# Tuning a minibinder against a putative quinol monooxygenase

The target is a putative quinol monooxygenase from Amycolatopsis sp.

Target sequence: MALTIVAKIKAKPEGVDQLVTALKAVAIPSREEAGCESYQLYLNPDDPTDLVMVETWADNDAIATHNKSPHFQALVADMTPLLAGPLDIQILKPAKDA

Starting binder: SRRIVEEFLGLAEQEDPYLWLYFHRYPFDREELAEVARAIARSAKVSPSQRRFARLMLRALERGDIREAKRRVFREVFERARRR

In silico complex, binder last:
């Protein structure tokens, strides 16, 4: 079953540009992973410190593989000092359409 | 599955600094979550703080507030990492 991750990321004001660059960079190899259906960074035009990554994965194993990938682990190390607070992550399933 | 329980226990015993981020990003069902948390809580090889976080998750399972408990654990791990 496909799953969507919504990761809300709050950047320190002075770290916004560096964090956006890192998040764009991780998206490229992440989209190349066999289980990745989409991987997209979103910006908030009203507040540049609000960042959202929306990811869709084919199944649980795809998520576990991504979490252990060298590119994701490098991102986590690089972004941690740039965060103003802890990540807020939701894992979502598609709602059934009417 | 038993494979995912062994994987997370291994990360906890290796003191992986991002264990709780991976935990927060994995779609456990409730049975898997309980098994992982119990395995970490019982392990002689994990740190006191990881054992405490696992016990927090077990209490949250009993109370039905898993999402908030995951956020609290991850926040505490994040704040401790920043103080170093």
């Amino acid at each position: 079953m496909a799953l969507t991750i919504v990761a809300k990321i709050k950047a320190k004001p002075e770290g916004v540009d560096q964090l956006v660059t890192a998040l764009k960079a991780v998206a490229i190899p992440s989209r190349e992973e066999a289980g990745c259906e989409s991987y997209q960074l979103y910006l908030n035009p009203d507040d540049p410190t609000d960042l959202v990554m929306v990811e869709t994965w084919a199944d649980n194993d795809a998520i576990a593989t991504h979490n252990k990938s060298p590119h994701f682990q490098a991102l986590v190390a690089d972004m941690t000092p740039l965060l103003a607070g802890p990540l807020d992550i939701q894992i979502l399933k598609p709602a059934k359409d009417a | 599955s038993r494979r995912i329980v062994e994987e997370f226990l291994g990360l906890a015993e290796q003191e992986d600094p991002y264990l709780w981020l991976y935990f927060h990003r994995y779609p456990f069902d409730r049975e898997e979550l309980a098994e992982v948390a119990r395995a970490i809580a019982r392990s002689a090889k994990v740190s006191p703080s990881q054992r405490r976080f696992a016990r927090l998750m077990l209490r949250a399972l009993e109370r039905g507030d898993i999402r908030e408990a995951k956020r609290r654990v991850f926040r505490e791990v994040f704040e401790r990492a920043r103080r170093r």

Every structure and binding effect described here is predicted by computation, and none is measured in a laboratory.

## 1. p.Leu21Lys

What happens when lysine replaces Leu21 in the binder's second helix? The design ranks far worse. Leucine rests against the target's Phe72 and Val76, whereas the lysine design has no reliably predicted position on the target. Burying a charge against these nonpolar side chains is probably too costly, and the starting binder remains the working design.

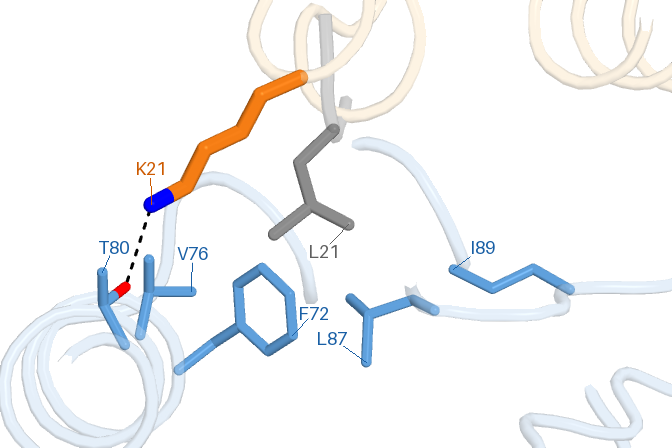
At p.Leu21Lys, the old side chain is gray, the new one orange, and target residues including Phe72 and Val76 blue. Dashes in these pictures mark polar contacts in a single prediction; the text follows the consensus of the predictions, so the two can differ.

## 2. p.Arg75Glu

Does reversing the charge at binder position 75, in the fifth helix, matter? The ranking hardly moves, and the swap is left behind. Both side chains lie against the target's Pro86, which suggests that charge counts for little in this contact. Elsewhere, binder Arg67 loses its hydrogen bond to target Gln90.

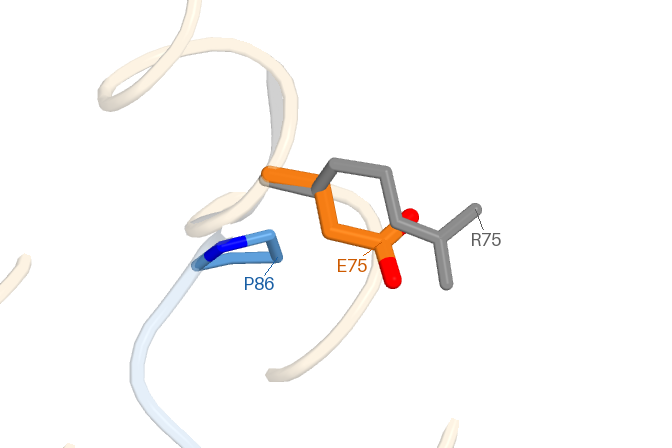
The p.Arg75Glu swap is shown beside target Pro86.

## 3. p.Tyr26Val

How does valine fare in place of Tyr26, in the loop after the second helix? Predicted binding is about the same, so tyrosine stays. Its ring covers the target's Asn60 and Ala64, while the smaller valine only grazes Ile63, Asn67 and Ile91. Binder Glu7 loses its salt bridge to target Lys68, but binder His24 gains hydrogen bonds to the backbone of target Leu87 and Ile89. Such gains and losses may cancel out.

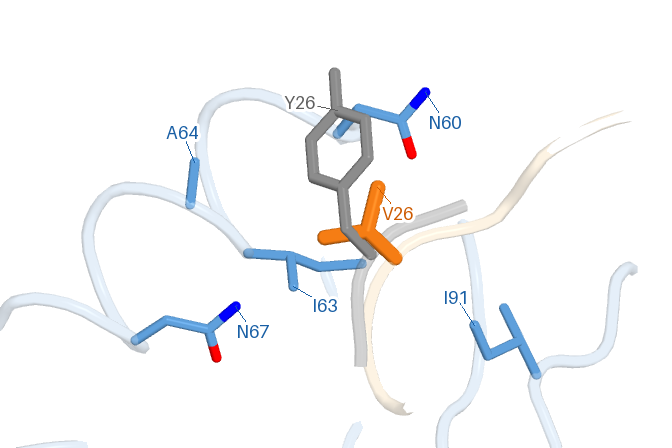
The p.Tyr26Val swap appears with target Asn60, Ile63, Ala64, Asn67 and Ile91.

## 4. p.Arg25Leu

What does leucine do in place of Arg25, in the second helix? Predicted binding is weaker, and the swap is dropped. Arginine forms a salt bridge with the target's Glu55 and a hydrogen bond with Asn67, while lying against Asn67, Phe72 and Ile89. Leucine keeps that packing but can make neither polar bond, so the charged tip seems to matter.

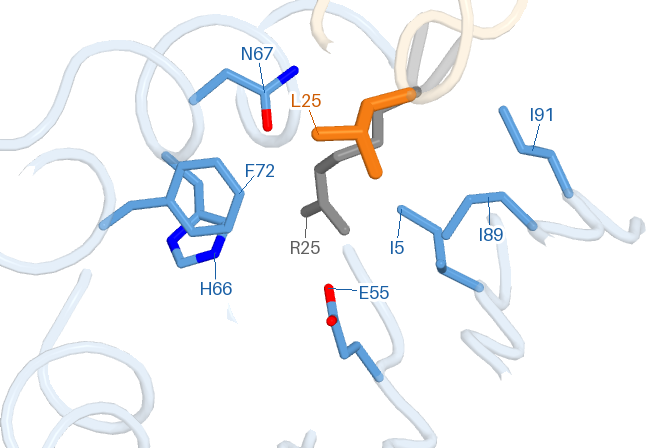
Target Glu55, Asn67, Phe72 and Ile89 are drawn around p.Arg25Leu.

## 5. p.Phe74Tyr

What follows from adding a hydroxyl to Phe74 in the fifth helix? This design ranks better and becomes the working design. The ring still sits against the target's Pro86 and Leu87, and tyrosine adds a hydrogen bond to the Leu87 backbone. That bond, made without giving up the ring's packing, is a likely source of the gain.

Other contacts shift too. Binder Tyr18 reaches target Ala77, and binder Arg82 bonds to the backbone of target Ala84. Binder Leu21 and Arg67 lose their contacts with target Phe72 and Gln90, respectively.

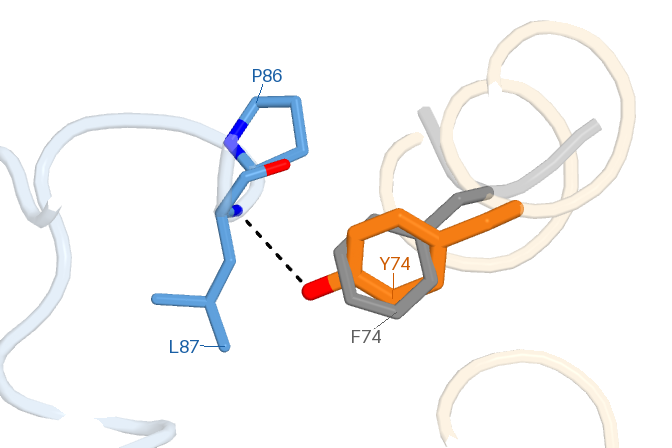
The p.Phe74Tyr swap is shown with target Pro86 and Leu87.

## 6. p.Leu21Met

How does methionine compare with leucine at binder position 21? The two rank about equally, and leucine stays. In the working design it touches the target's Val76 and Leu87, and methionine does likewise. Taken with the lysine result, this suggests that nonpolar character matters more here than exact shape.

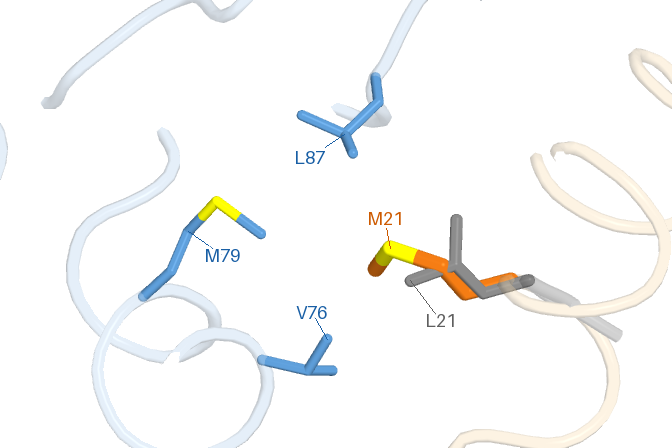
The p.Leu21Met swap appears with target Val76, Met79 and Leu87.

## 7. p.Arg3Tyr

Does tyrosine in place of Arg3, in the first helix, make a difference? Predicted binding is essentially unchanged, so the swap is set aside. Arginine only brushes the target's Asp61 in this working design, and tyrosine only brushes Lys68. One marginal contact appears to replace another.

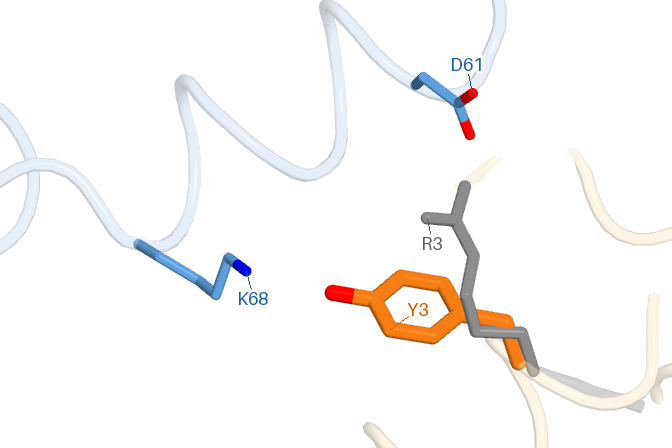
Target Asp61 and Lys68 are drawn with p.Arg3Tyr.

## 8. p.His24Tyr

What comes of trading His24 for tyrosine in the second helix? Predicted binding is far stronger, and the working design now carries p.His24Tyr/p.Phe74Tyr. Histidine lies against Ile89, in a strand of the target, and hydrogen-bonds to its backbone. Tyrosine keeps both interactions and adds a hydrogen bond to target Asp88. Its longer reach and its hydroxyl probably let it engage this strand more fully.

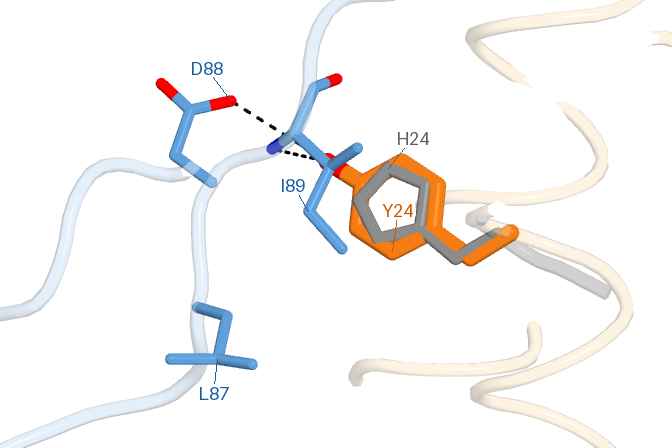
The p.His24Tyr swap is shown with target Leu87, Asp88 and Ile89.

## 9. p.Arg75Ala

What if binder Arg75 is trimmed to alanine? The design ranks about level with the working design and is not kept. Even alanine touches the target's Pro86. Since positive, negative and small side chains all perform alike, the contact probably needs only the part of the residue nearest the backbone.

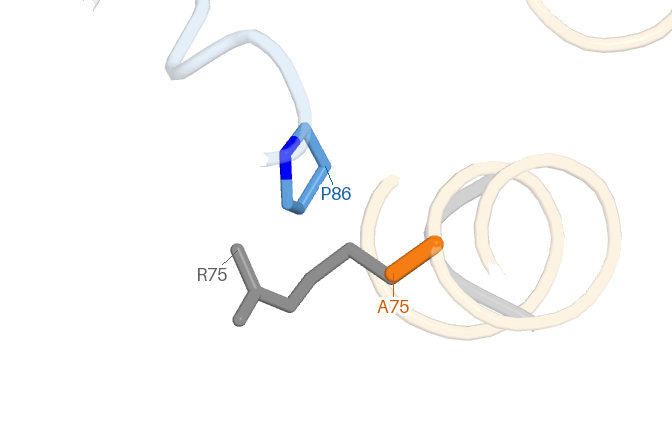
The p.Arg75Ala swap appears beside target Pro86.

## 10. p.Arg82Gln

How does glutamine do in place of Arg82, near the end of the fifth helix? There is no appreciable change in ranking, so arginine stays. It hydrogen-bonds to the backbone of the target's Ala84, while glutamine makes no lasting contact. That bond seems dispensable, which also makes it a less likely cause of the gain in design 5.

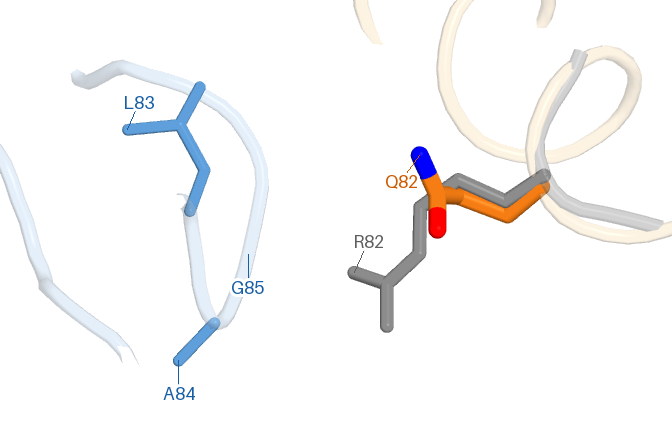
Target Leu83, Ala84 and Gly85 are drawn with p.Arg82Gln.

## 11. p.Tyr24Phe

What happens when binder Tyr24 becomes phenylalanine, the same ring without a hydroxyl? The result ranks far worse, and tyrosine is retained. Phenylalanine lies against the target's Asp88 and Ile89, but the hydrogen bonds to Asp88 and the Ile89 backbone vanish. Binder Tyr18, Leu21 and Tyr22 also lose their packing against target Ala77, Leu87 and Phe72, respectively. Because only the hydroxyl differs, its bonds probably help seat this whole stretch of the binder.

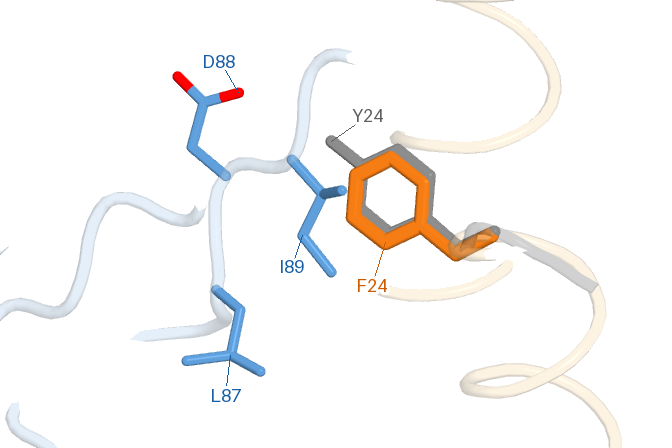
The p.Tyr24Phe swap is shown with target Leu87, Asp88 and Ile89.

## 12. p.Tyr74Arg

How does arginine fare at binder position 74? Predicted binding is much weaker, so the swap is discarded. Arginine still touches the target's Pro86, but lacks tyrosine's packing and backbone hydrogen bond at Leu87. Binder Leu21 also parts from that leucine, and binder Arg67 loses its bonds to target Asp88 and Ile89. A flexible, charged chain seems a poor substitute for a ring on this nonpolar loop.

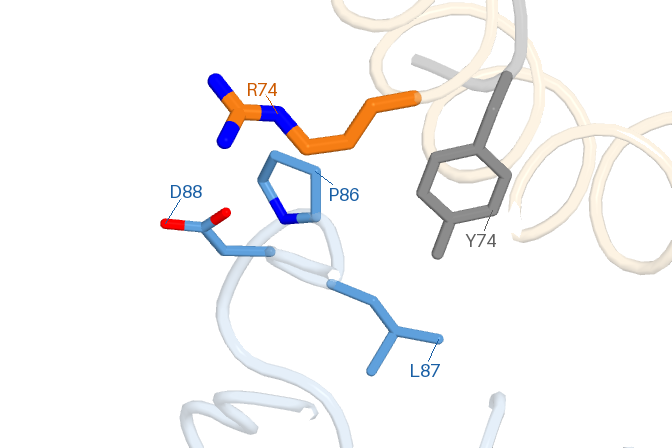
The p.Tyr74Arg swap appears with target Pro86, Leu87 and Asp88.

## 13. p.Tyr22Thr

What does threonine do in place of Tyr22, in the second helix? It ranks about the same and is not carried forward. Tyrosine rests against the target's Asn67 and Phe72 and hydrogen-bonds to Gln73, while threonine keeps only the Asn67 contact. The contacts alone do not explain why this loss costs so little.

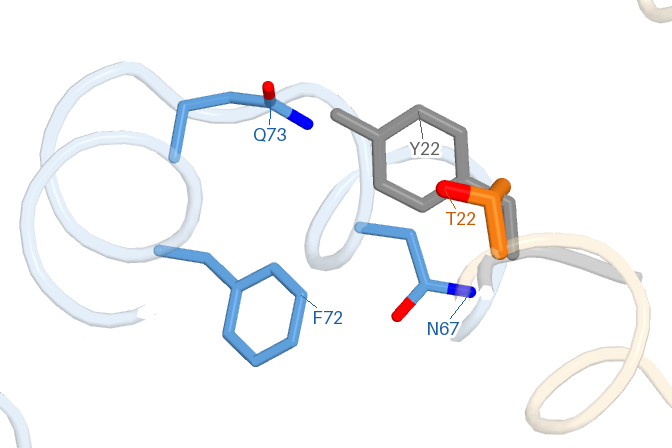
Target Asn67, Phe72 and Gln73 are drawn with p.Tyr22Thr.

## 14. p.Arg25Asp

What follows when aspartate takes the place of binder Arg25? The design ranks far worse and is dropped, with no dependable placement on the target. Arginine pairs with target Glu55, bonds to Asn67 and lies along Phe72 and Ile89. Aspartate is too short to do the same and would likely be repelled by Glu55. This fits the milder loss with leucine, which is uncharged and preserves the packing.

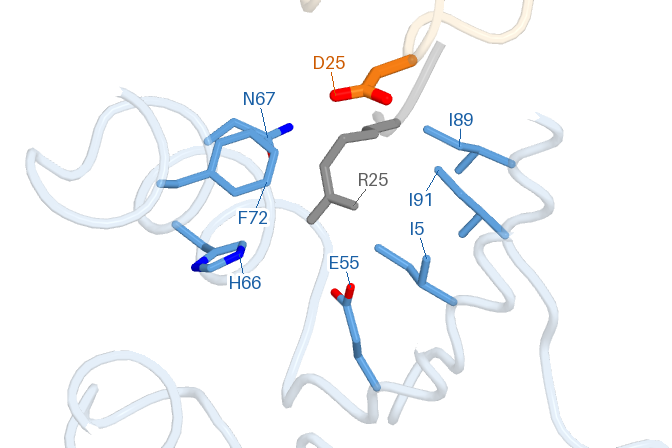
The p.Arg25Asp swap is shown with target Glu55, Asn67, Phe72 and Ile89.

## 15. p.Arg67Thr

Does threonine in place of Arg67, in the fifth helix, change the picture? Predicted binding holds about steady, and arginine stays. In the working design it forms a salt bridge with the target's Asp88 and a hydrogen bond to the Ile89 backbone, whereas threonine has no persistent contact. These bonds may add little because binder Tyr24 already engages the same residues.

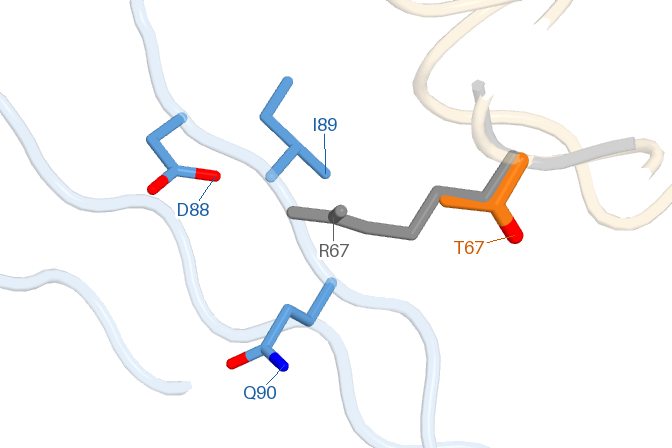
The p.Arg67Thr swap appears with target Asp88, Ile89 and Gln90.

## 16. p.Tyr74Glu

How does glutamate compare with tyrosine at binder position 74? It ranks worse, leaving the working design as it is. Glutamate only skims the target's Pro86 and Leu87 and loses the backbone hydrogen bond. Nearby, binder Phe78 parts from target Leu83, and binder Arg67 and Arg82 lose their bonds to the target backbone. With either charge faring worse, the site appears to prefer an uncharged ring, though the contacts do not explain why arginine costs more.

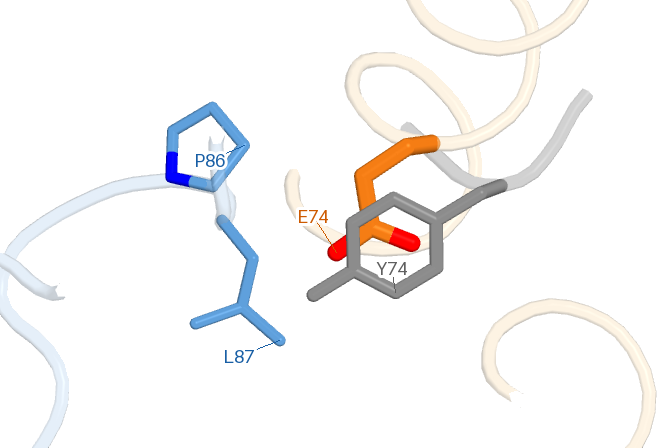
Target Pro86 and Leu87 are drawn with p.Tyr74Glu.

## 17. p.Tyr22Asn

What if asparagine replaces binder Tyr22? The ranking is much the same, and the swap is not adopted. Asparagine makes only glancing contact with the target's Asn67 and Phe72 and lacks the hydrogen bond to Gln73. As with threonine, the result suggests that a large ring is optional here.

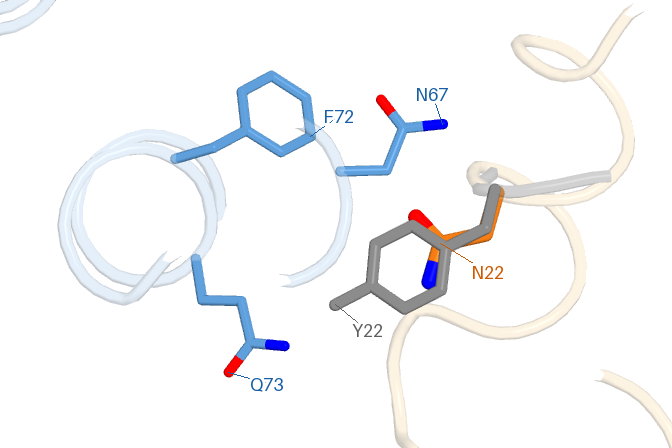
The p.Tyr22Asn swap is shown with target Asn67, Phe72 and Gln73.

## What this target wants from a binder

The best design overall is p.His24Tyr/p.Phe74Tyr, from design 8. It ranks far better than the starting binder, and its interface is predicted with confidence.

Final binder: SRRIVEEFLGLAEQEDPYLWLYFYRYPFDREELAEVARAIARSAKVSPSQRRFARLMLRALERGDIREAKRRVYREVFERARRR

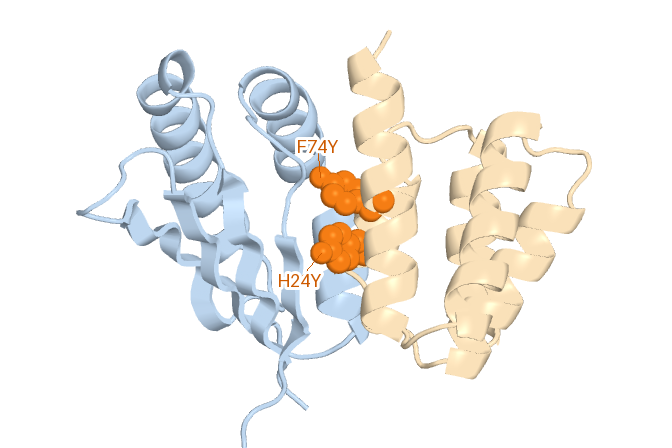
The whole final complex shows the target in pale blue and the binder in pale orange, with the side chains that differ from the start as orange spheres.

The predictions favor tyrosine at binder positions 24 and 74, where a ring can pack against the target's stretch from Pro86 to Ile89 while also forming hydrogen bonds. They favor arginine at binder position 25, with a long stem for target Phe72 and Ile89 and a positive tip for Glu55. Binder position 21 suits a nonpolar side chain, leucine or methionine, against target Val76 and Leu87.

Binder positions 3, 22, 26, 67, 75 and 82 tolerate the single swaps tried, even some that remove a hydrogen bond or salt bridge. Binder Glu7, Tyr18, Pro27 and Phe78 also contact the target, but their importance is untested.

In the binder, the predictions argue against lysine at position 21, removing the hydroxyl at 24, leucine or especially aspartate at 25, and a charged side chain at 74.